Minibinder variants against a Rhodobacterales cupin domain protein

The target was a cupin domain protein from Rhodobacterales.

Target sequence: MTHQPVFVPANSPDLQVMKEAGRAGLRYRLLIDADGGPSSALCQGLFYIDSGHADSPHHHDVPETIHVIEGKGFAILGDKRQELSPGDTLFIPAGLVHGFEAPESMILLFTFPVERFSDVTYHDAGNA

Starting binder sequence: SKIRYEKVDDYYVELPDGRLLRIIGIYYIDGDTDVYIFQVEDEDGDEYSVFLKPDVTIKALEN

Backbone model:
Amino acid sequence: MTHQPVFVPANSPDLQVMKEAGRAGLRYRLLIDADGGPSSALCQGLFYIDSGHADSPHHHDVPETIHVIEGKGFAILGDKRQELSPGDTLFIPAGLVHGFEAPESMILLFTFPVERFSDVTYHDAGNA
Amino acid sequence: SKIRYEKVDDYYVELPDGRLLRIIGIYYIDGDTDVYIFQVEDEDGDEYSVFLKPDVTIKALEN
Repeated sequence: MTHQPVFVPANSPDLQVMKEAGRAGLRYRLLIDADGGPSSALCQGLFYIDSGHADSPHHHDVPETIHVIEGKGFAILGDKRQELSPGDTLFIPAGLVHGFEAPESMILLFTFPVERFSDVTYHDAGNA
Repeated sequence: SKIRYEKVDDYYVELPDGRLLRIIGIYYIDGDTDVYIFQVEDEDGDEYSVFLKPDVTIKALEN
């Protein structure tokens, strides 16, 4: 199958609620994703974290990049805490436990090297 | 990695608006007192996470 260019206008797609247990306060928009078009190899979307909320520590089986679109906050990266500001970019290796703390509302652009966000697994941290 | 998770019962986090959220568990970095993420349940049974230090929760109420 031949994949095609995909254009996603700024005002779409729709906001979705995270379906992972324990993440009811997180929202996302899928921008590039093979369920939404003939794209491949990468998926990309926007995470929305409300003021005072967090994305709990977890890791994935694939690496990820995060670019801060809006808001100041913190990333947990292993045992370190990294301050984030709009325009910052993170590379998060596969297997590295990470999370986010949003003292104000934040928007983060995520990219995974898999064609569907549904192929990304969340493995919660702290299972001692 | 030094991230820990502990289940917690019979405790609540008080938000600045006065709402009480039941604590289910706490994520923290072992040996670091600055990182606490509270896994909570609201009155509708929805589970999510908030980042509040125990002493920050008190300070936010004192405003």

All structures and binding effects here are model predictions, and experiments might show otherwise.

Variant 1. E47V, Y48F and E62Q together probably improved binding, as modelled. Binder Val47 kept the backbone hydrogen bonds that Glu47 had made with target Arg23 and Ala24 and added packing against Gly22, perhaps helped by valine's preference for strands. Binder Phe48 lay against target His53 as the tyrosine had, while position 62 stayed out of contact. Nearby, binder Phe51 gained contact with target His53 but lost its backbone bond to Gly52. This became the parent sequence.

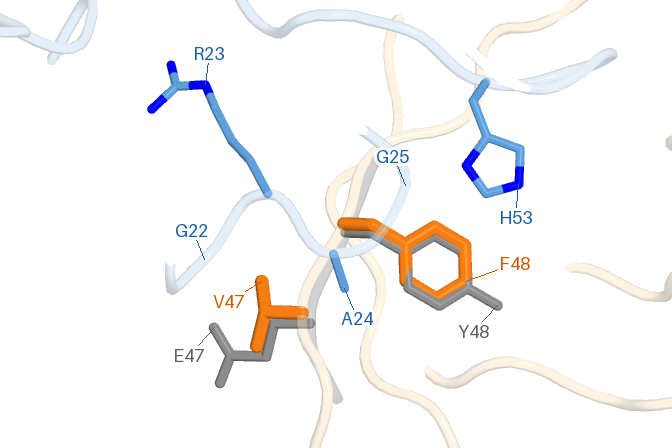
Binder swaps Y48F and E47V, with old side chains gray and new ones orange, beside target Gly22, Arg23, Ala24 and His53 in blue. Only one of the repeated predictions is pictured each time, with dashes for its possible hydrogen bonds; some don't hold up in repeat predictions, and the text doesn't count them.

Variant 2. With D44N, S49D and V50S in the binder, predicted affinity fell sharply, and no reliable complex emerged. In the parent sequence, Ser49 had paired its backbone with target Ala54, Val50 had grazed Gly52 to Ala54, and Asp44 had made no lasting contact. A new charge and the loss of a valine may have unsettled this strand pairing.

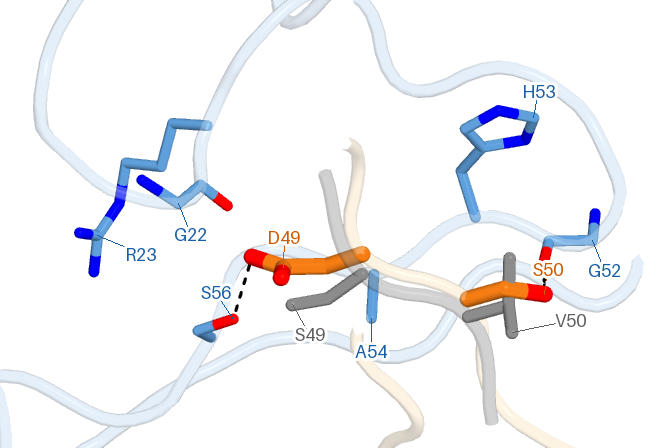
Binder swaps S49D and V50S near target Gly52, His53 and Ala54.

Variant 3. As a variant of the parent sequence, V35A with V50F and F51R was a much weaker binder in the prediction, with no dependable placement. Binder Phe51 had covered target Gly52 to Ala54 and Glu101 to Pro103, and binder Val35 had touched target Ile76. Flexible, charged arginine plausibly replaced the ring poorly, even with Glu101 nearby, though the smaller Ala35 or bulkier Phe50 could also have contributed.

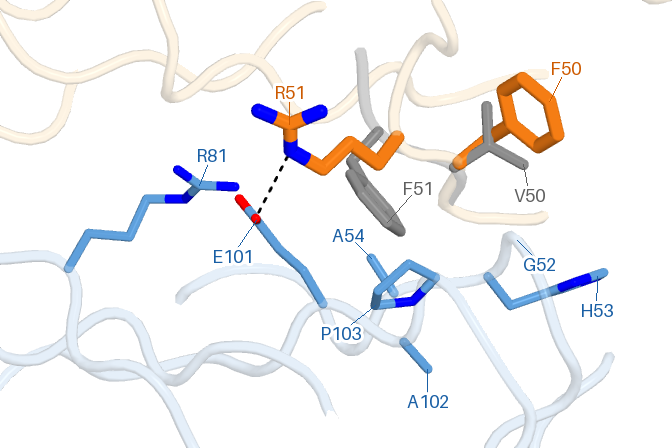
Binder swaps F51R and V50F beside target Gly52, His53, Glu101 and Pro103.

Variant 4. The predicted affinity class for F51H with V56F was compromised. Binder His51 still lay against target Gly52 and Glu101 to Pro103 and hydrogen-bonded to the backbones of Gly52 and Ala102, but it no longer reached His53 or Ala54. Binder Phe56 and Lys53 both gained contact with target Gly52, and the lysine also bonded to target Ser51 and the Pro103 backbone. These additions apparently did not repay the loss of phenylalanine's nonpolar packing.

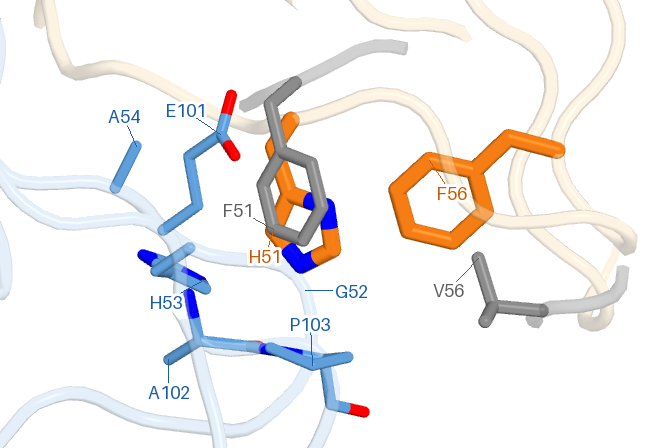
Binder swaps F51H and V56F with target Gly52, Glu101, Ala102 and Pro103.

Variant 5. Y27I, I29Y and V50M probably impaired binding severely, by the computed result. Binder Tyr27 had rested on target Ser56, Pro57 and Ala125, and binder Ile29 on target Asp79, whereas Val50 had been marginal. Isoleucine may have been too short to replace the ring at 27, but the complex was too uncertain to show which swap mattered.

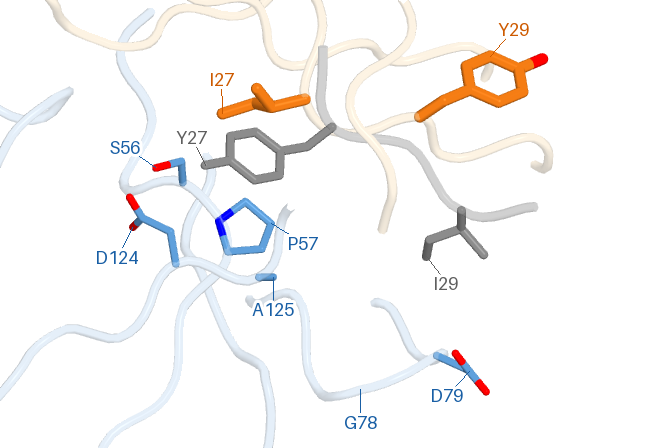
Binder swaps Y27I and I29Y near target Ser56, Pro57, Asp79 and Ala125.

Variant 6. When the binder carried I3E, Y5H and I29N, its expected affinity dropped steeply, and it found no clear position on the target. Binder Ile3 had sat against target Pro57 and Val97, Tyr5 against Gly126, and Ile29 against Asp79. All three replacements were more polar, and a carboxylate facing proline and valine seemed a particularly poor match.

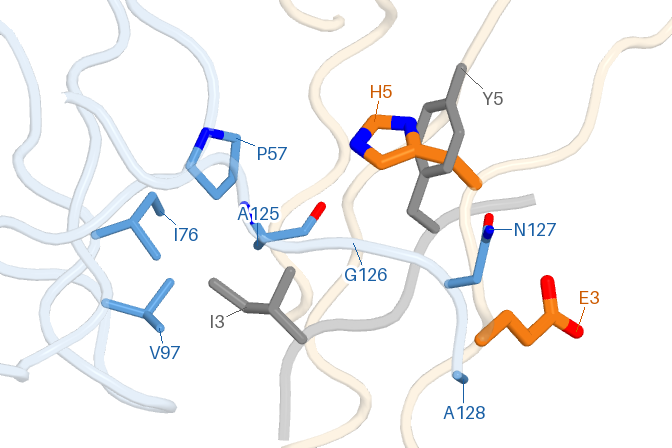
Binder swaps I3E and Y5H, laid onto the parent's pose, with target Pro57, Val97 and Gly126.

Variant 7. Relative to the parent sequence, S1Y with Y5H and F48L made a far weaker predicted binder, whose contacts could not be assigned. Binder Ser1 had made no persistent contact, so the likelier causes were the changes to Tyr5, against target Gly126, and Phe48, against target His53. Y5H had also appeared in variant 6, but was isolated in neither.

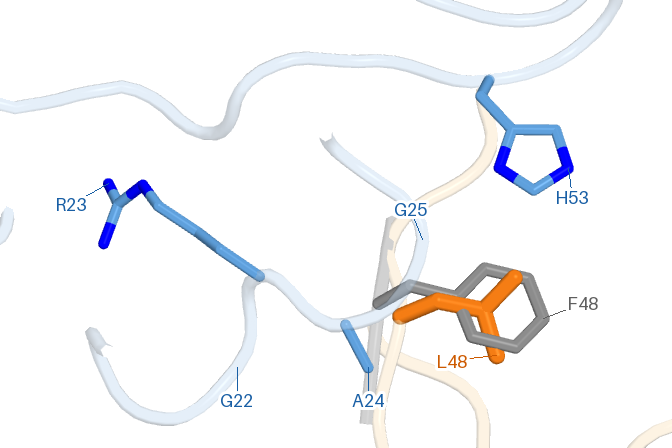
Binder swap F48L beside target Arg23, Ala24 and His53.

Variant 8. For I3S with F51Y, the computed affinity class was heavily compromised, and the binding mode was unresolved. Serine removed most of the hydrocarbon that binder Ile3 had offered target Pro57 and Val97. Tyrosine added a hydroxyl to a ring already fitted against target Gly52 to Ala54 and Glu101 to Pro103. Either could have been responsible.

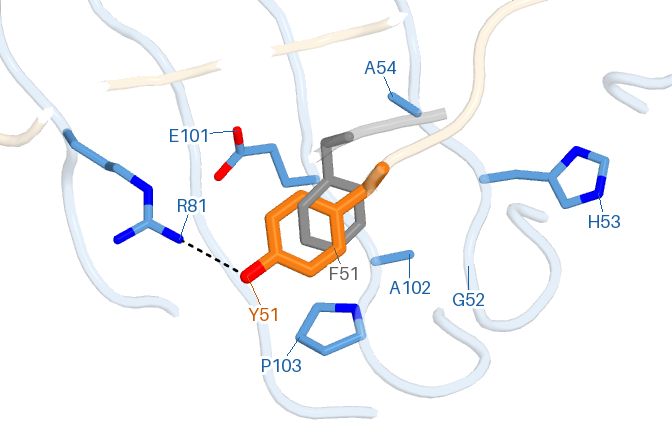
Binder swap F51Y among target Gly52, His53, Glu101 and Pro103.

Variant 9. V35L, F51W and K53R probably weakened binding greatly, according to the model, which gave no trustworthy complex. Each swap enlarged a binder side chain: Val35 at target Ile76, Phe51 between target Gly52 and Pro103, and Lys53 at the fringe of Gly52. Crowding, especially by tryptophan, was a reasonable but unconfirmed explanation.

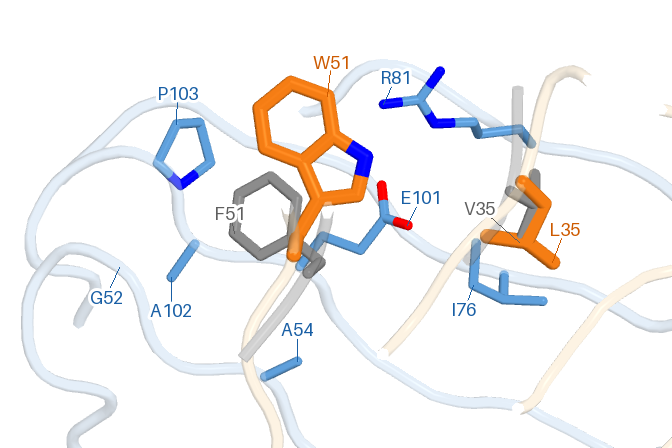
Binder swaps F51W and V35L with target Gly52, Ile76, Glu101 and Pro103.

Variant 10. With Y27W and T substituted at 35 (V35T), the binder's predicted affinity rose. Binder Trp27 retained the tyrosine's contacts with target Ser56, Pro57 and Ala125, reached Ala128, and hydrogen-bonded to the Ala125 backbone. Its broader ring and NH donor seemed suited to spanning these loops. Binder Thr35, similar in shape to valine, still touched target Ile76, and binder Ile37 gained contact with target Ser56. Both swaps entered the parent sequence.

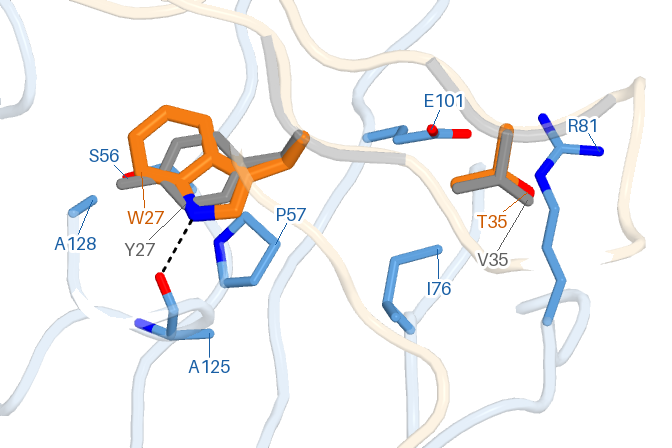
Binder swaps Y27W and V35T near target Pro57, Ile76, Ala125 and Ala128.

Variant 11. As a variant of that parent sequence, I3V with Y12E and A60P was a stronger binder in the model. Binder Val3 held on to target Pro57 and Val97 while giving up Gly78, and positions 12 and 60 remained out of contact. Elsewhere, binder Asp32 formed a salt bridge with target Arg81, and binder Thr35 left target Ile76 to hydrogen-bond with that arginine. This polar network may have supplied the gain, though the contacts did not reveal which swap produced it. All three were carried forward.

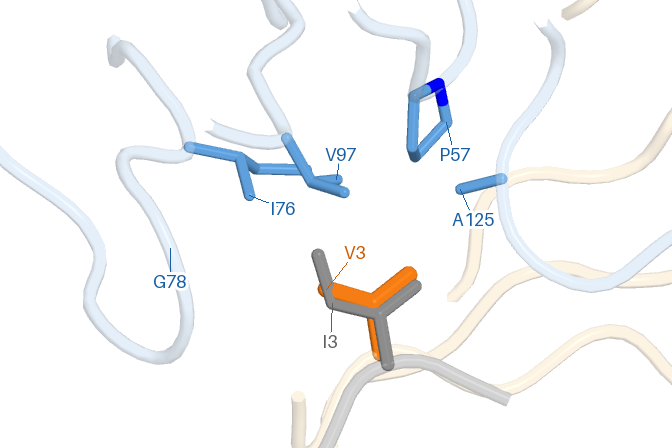
Binder swap I3V beside target Pro57, Gly78 and Val97.

Variant 12. The modelled affinity class for S1D, K2S and F51R was severely compromised, with no credible bound arrangement. Binder Ser1 had only brushed target Val97, and binder Lys2 had leaned on target Asp79. The first two swaps made the binder more negative near that aspartate, which could have repelled it. As in variant 3, F51R also removed a broadly packed ring.

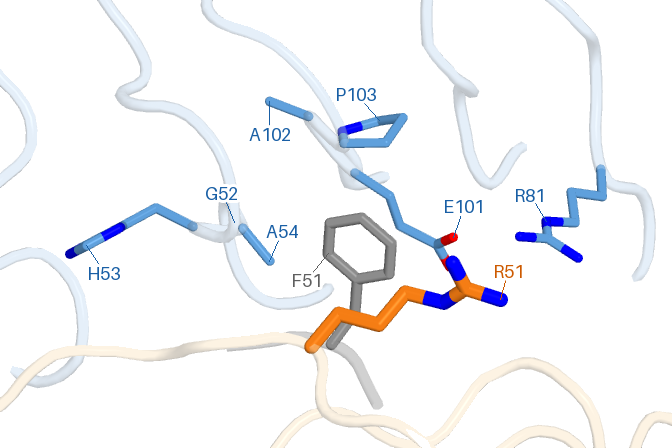
Binder swap F51R with target Gly52, His53, Glu101 and Pro103.

Variant 13. F48G with V50S probably did great harm to binding, as predicted. Binder Gly48 lost the ring's contact with target His53 and merely skimmed Arg23 and Ala24. Binder Ser50 gained a hydrogen bond to the target Gly52 backbone, and binder Lys2 a salt bridge to target Asp79, but the links from binder Asp32 and Thr35 to target Arg81 disappeared. Besides removing packing, the swaps may have loosened the pairing strand, since glycine and serine favor strands less than the residues they replaced.

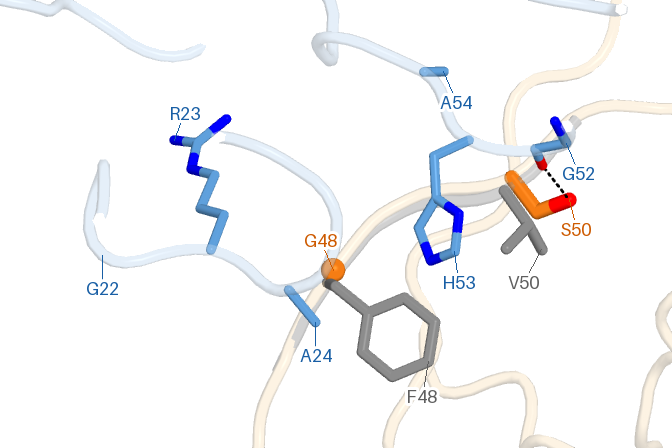
Binder swaps V50S and F48G near target Arg23, Ala24, Gly52 and His53.

Variant 14. When the binder carried V3I, D34Q and F51A, its computed affinity fell. Binder Ala51 preserved the backbone bond with target Gly52, but its packing shrank to Glu101 alone. Binder Ile3 added contacts with target Ile76 and Gly78, and binder Gln34 settled against target Arg81. The missing ring likely outweighed those gains, suggesting that position 51 contributed more than its backbone.

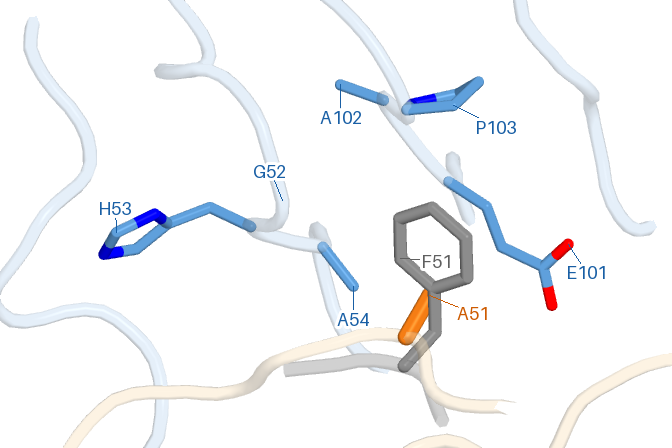
Binder swap F51A beside target Gly52, Glu101 and Pro103.

Variant 15. Against the parent sequence, V3S with F48Y and F51Y was predicted to be a much weaker binder and could not be placed reliably. The result echoed variant 8, which also paired Ser3 with Tyr51. Binder Tyr48 had been compatible with target His53 in the starting design, so suspicion fell mainly on lost nonpolar contact with target Pro57 and Val97 and on the hydroxyl at binder position 51.

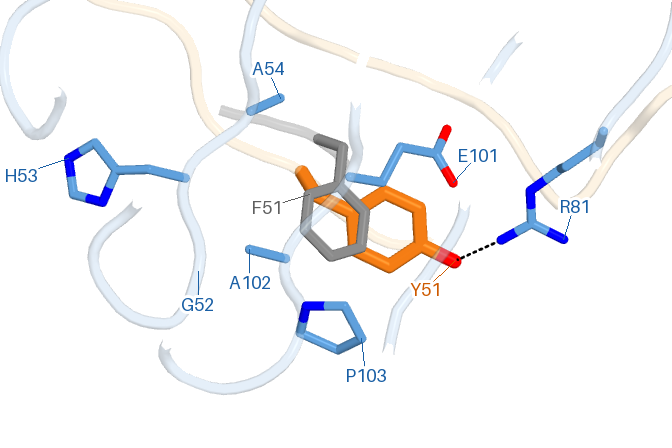
Binder swap F51Y near target His53, Arg81, Glu101 and Pro103.

Variant 16. For W27Y, F48Y and P54N, the expected affinity class was compromised. Binder Tyr27 kept target Ser56 and Pro57 but lost tryptophan's packing with Asp124 and Ala125 and its bond to the Ala125 backbone. Binder Tyr48 still met target His53, position 54 stayed out of contact, and binder Thr35 lost hydrogen bonds to target Arg81 and Glu101. Together with variant 10, this supported tryptophan at 27 without isolating its effect.

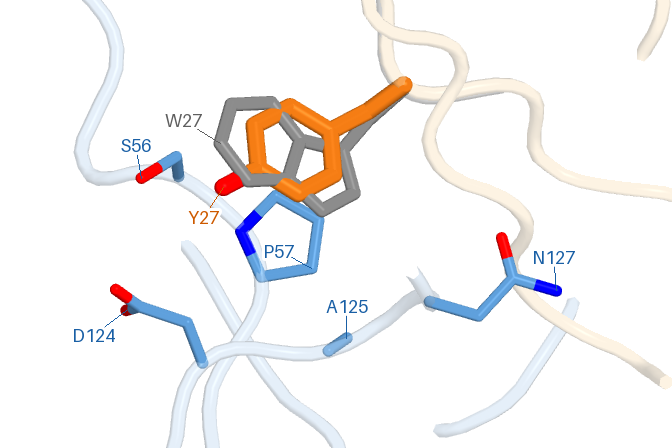
Binder swap W27Y with target Ser56, Pro57, Asp124 and Ala125.

Variant 17. D32Y with S49Q probably impaired binding, on the model's estimate. Binder Tyr32 touched and hydrogen-bonded to target Arg81, replacing the aspartate's salt bridge. Binder Gln49 kept its backbone pairing with target Ala54 and reached Gly22 and Ser56. However, binder Phe51 lost its backbone bond to target Gly52, Thr35 its backbone bond to Arg81, and Ile37 its contact with Glu101. The lost charge pair, or a strand displaced by the longer glutamine, could have explained the decline.

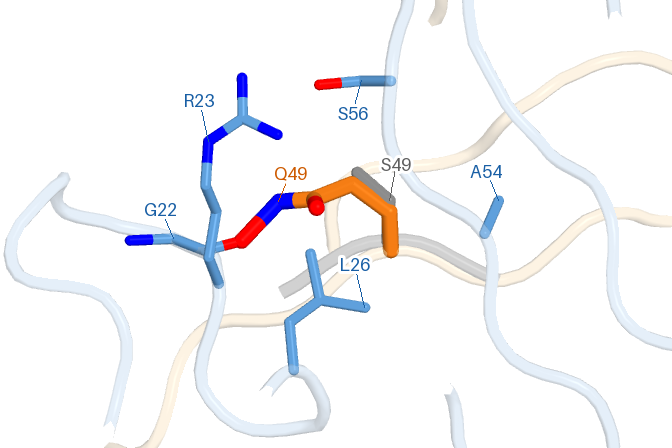
Binder swap S49Q beside target Gly22, Ala54 and Ser56.

Variant 18. With I29T, V47E and F51Y in the binder, modelled affinity fell a long way. Binder Thr29 lost isoleucine's contacts with target Ile76, Asp79 and Arg81. Binder Glu47 and Tyr51 kept their backbone bonds but no longer lay against target Gly22 and His53, respectively. Binder Asp32 also lost its salt bridge, Trp27 its hydrogen bond, and Lys2 its contact with target Asp79. The damage appeared to be spread across the interface.

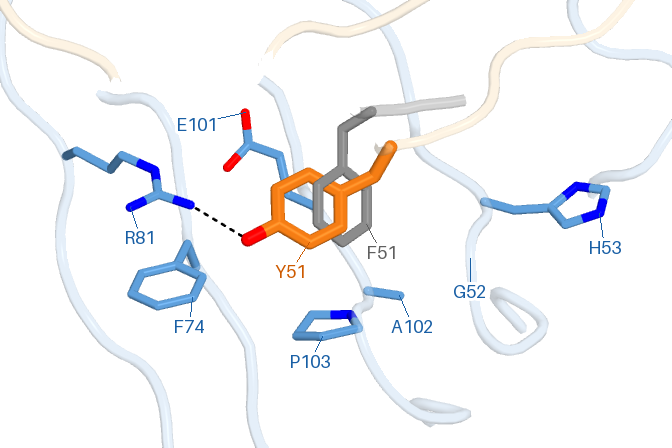
Binder swap F51Y among target Gly52, His53, Phe74 and Glu101.

The best design was variant 11, which carried I3V, Y12E, Y27W, V35T, E47V, Y48F, A60P and E62Q. It was predicted to bind far better than the starting design, and its interface was modelled with confidence.

Final binder sequence: SKVRYEKVDDYEVELPDGRLLRIIGIWYIDGDTDTYIFQVEDEDGDVFSVFLKPDVTIKPLQN

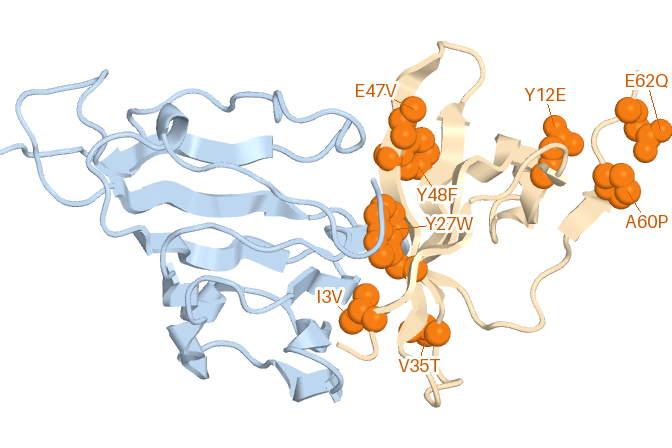
The whole final complex, with the target pale blue, the binder pale orange, and side chains that differ from the start as orange spheres.

For this target, the predictions favored a binder strand whose backbone paired with target Arg23 and Ala24 through position 47, with Ala54 through 49, and with Gly52 through 51. The preferred side chains along it were valine at 47 and 50, phenylalanine at 48 against target His53, a small serine at 49, and phenylalanine at 51 reaching across to target Glu101 through Pro103. Every variant that replaced Phe51 lost predicted affinity: plainly with histidine or alanine, and heavily with arginine, tyrosine or tryptophan.

Beyond that strand, the predictions favored an aliphatic residue at binder position 3 against target Pro57 and Val97, tryptophan at 27 between target Pro57 and Ala125, and isoleucine at 29 beside target Ile76 and Asp79. Binder Asp32 and Thr35 supplied charge and hydrogen bonding for target Arg81. The predictions disfavored polar residues at 3 or 29, removal of the ring at 48, and added charge or bulk at 49, and new hydrogen bonds did not reliably make up for lost packing. Because every variant combined swaps, these preferences for individual positions remained inferences.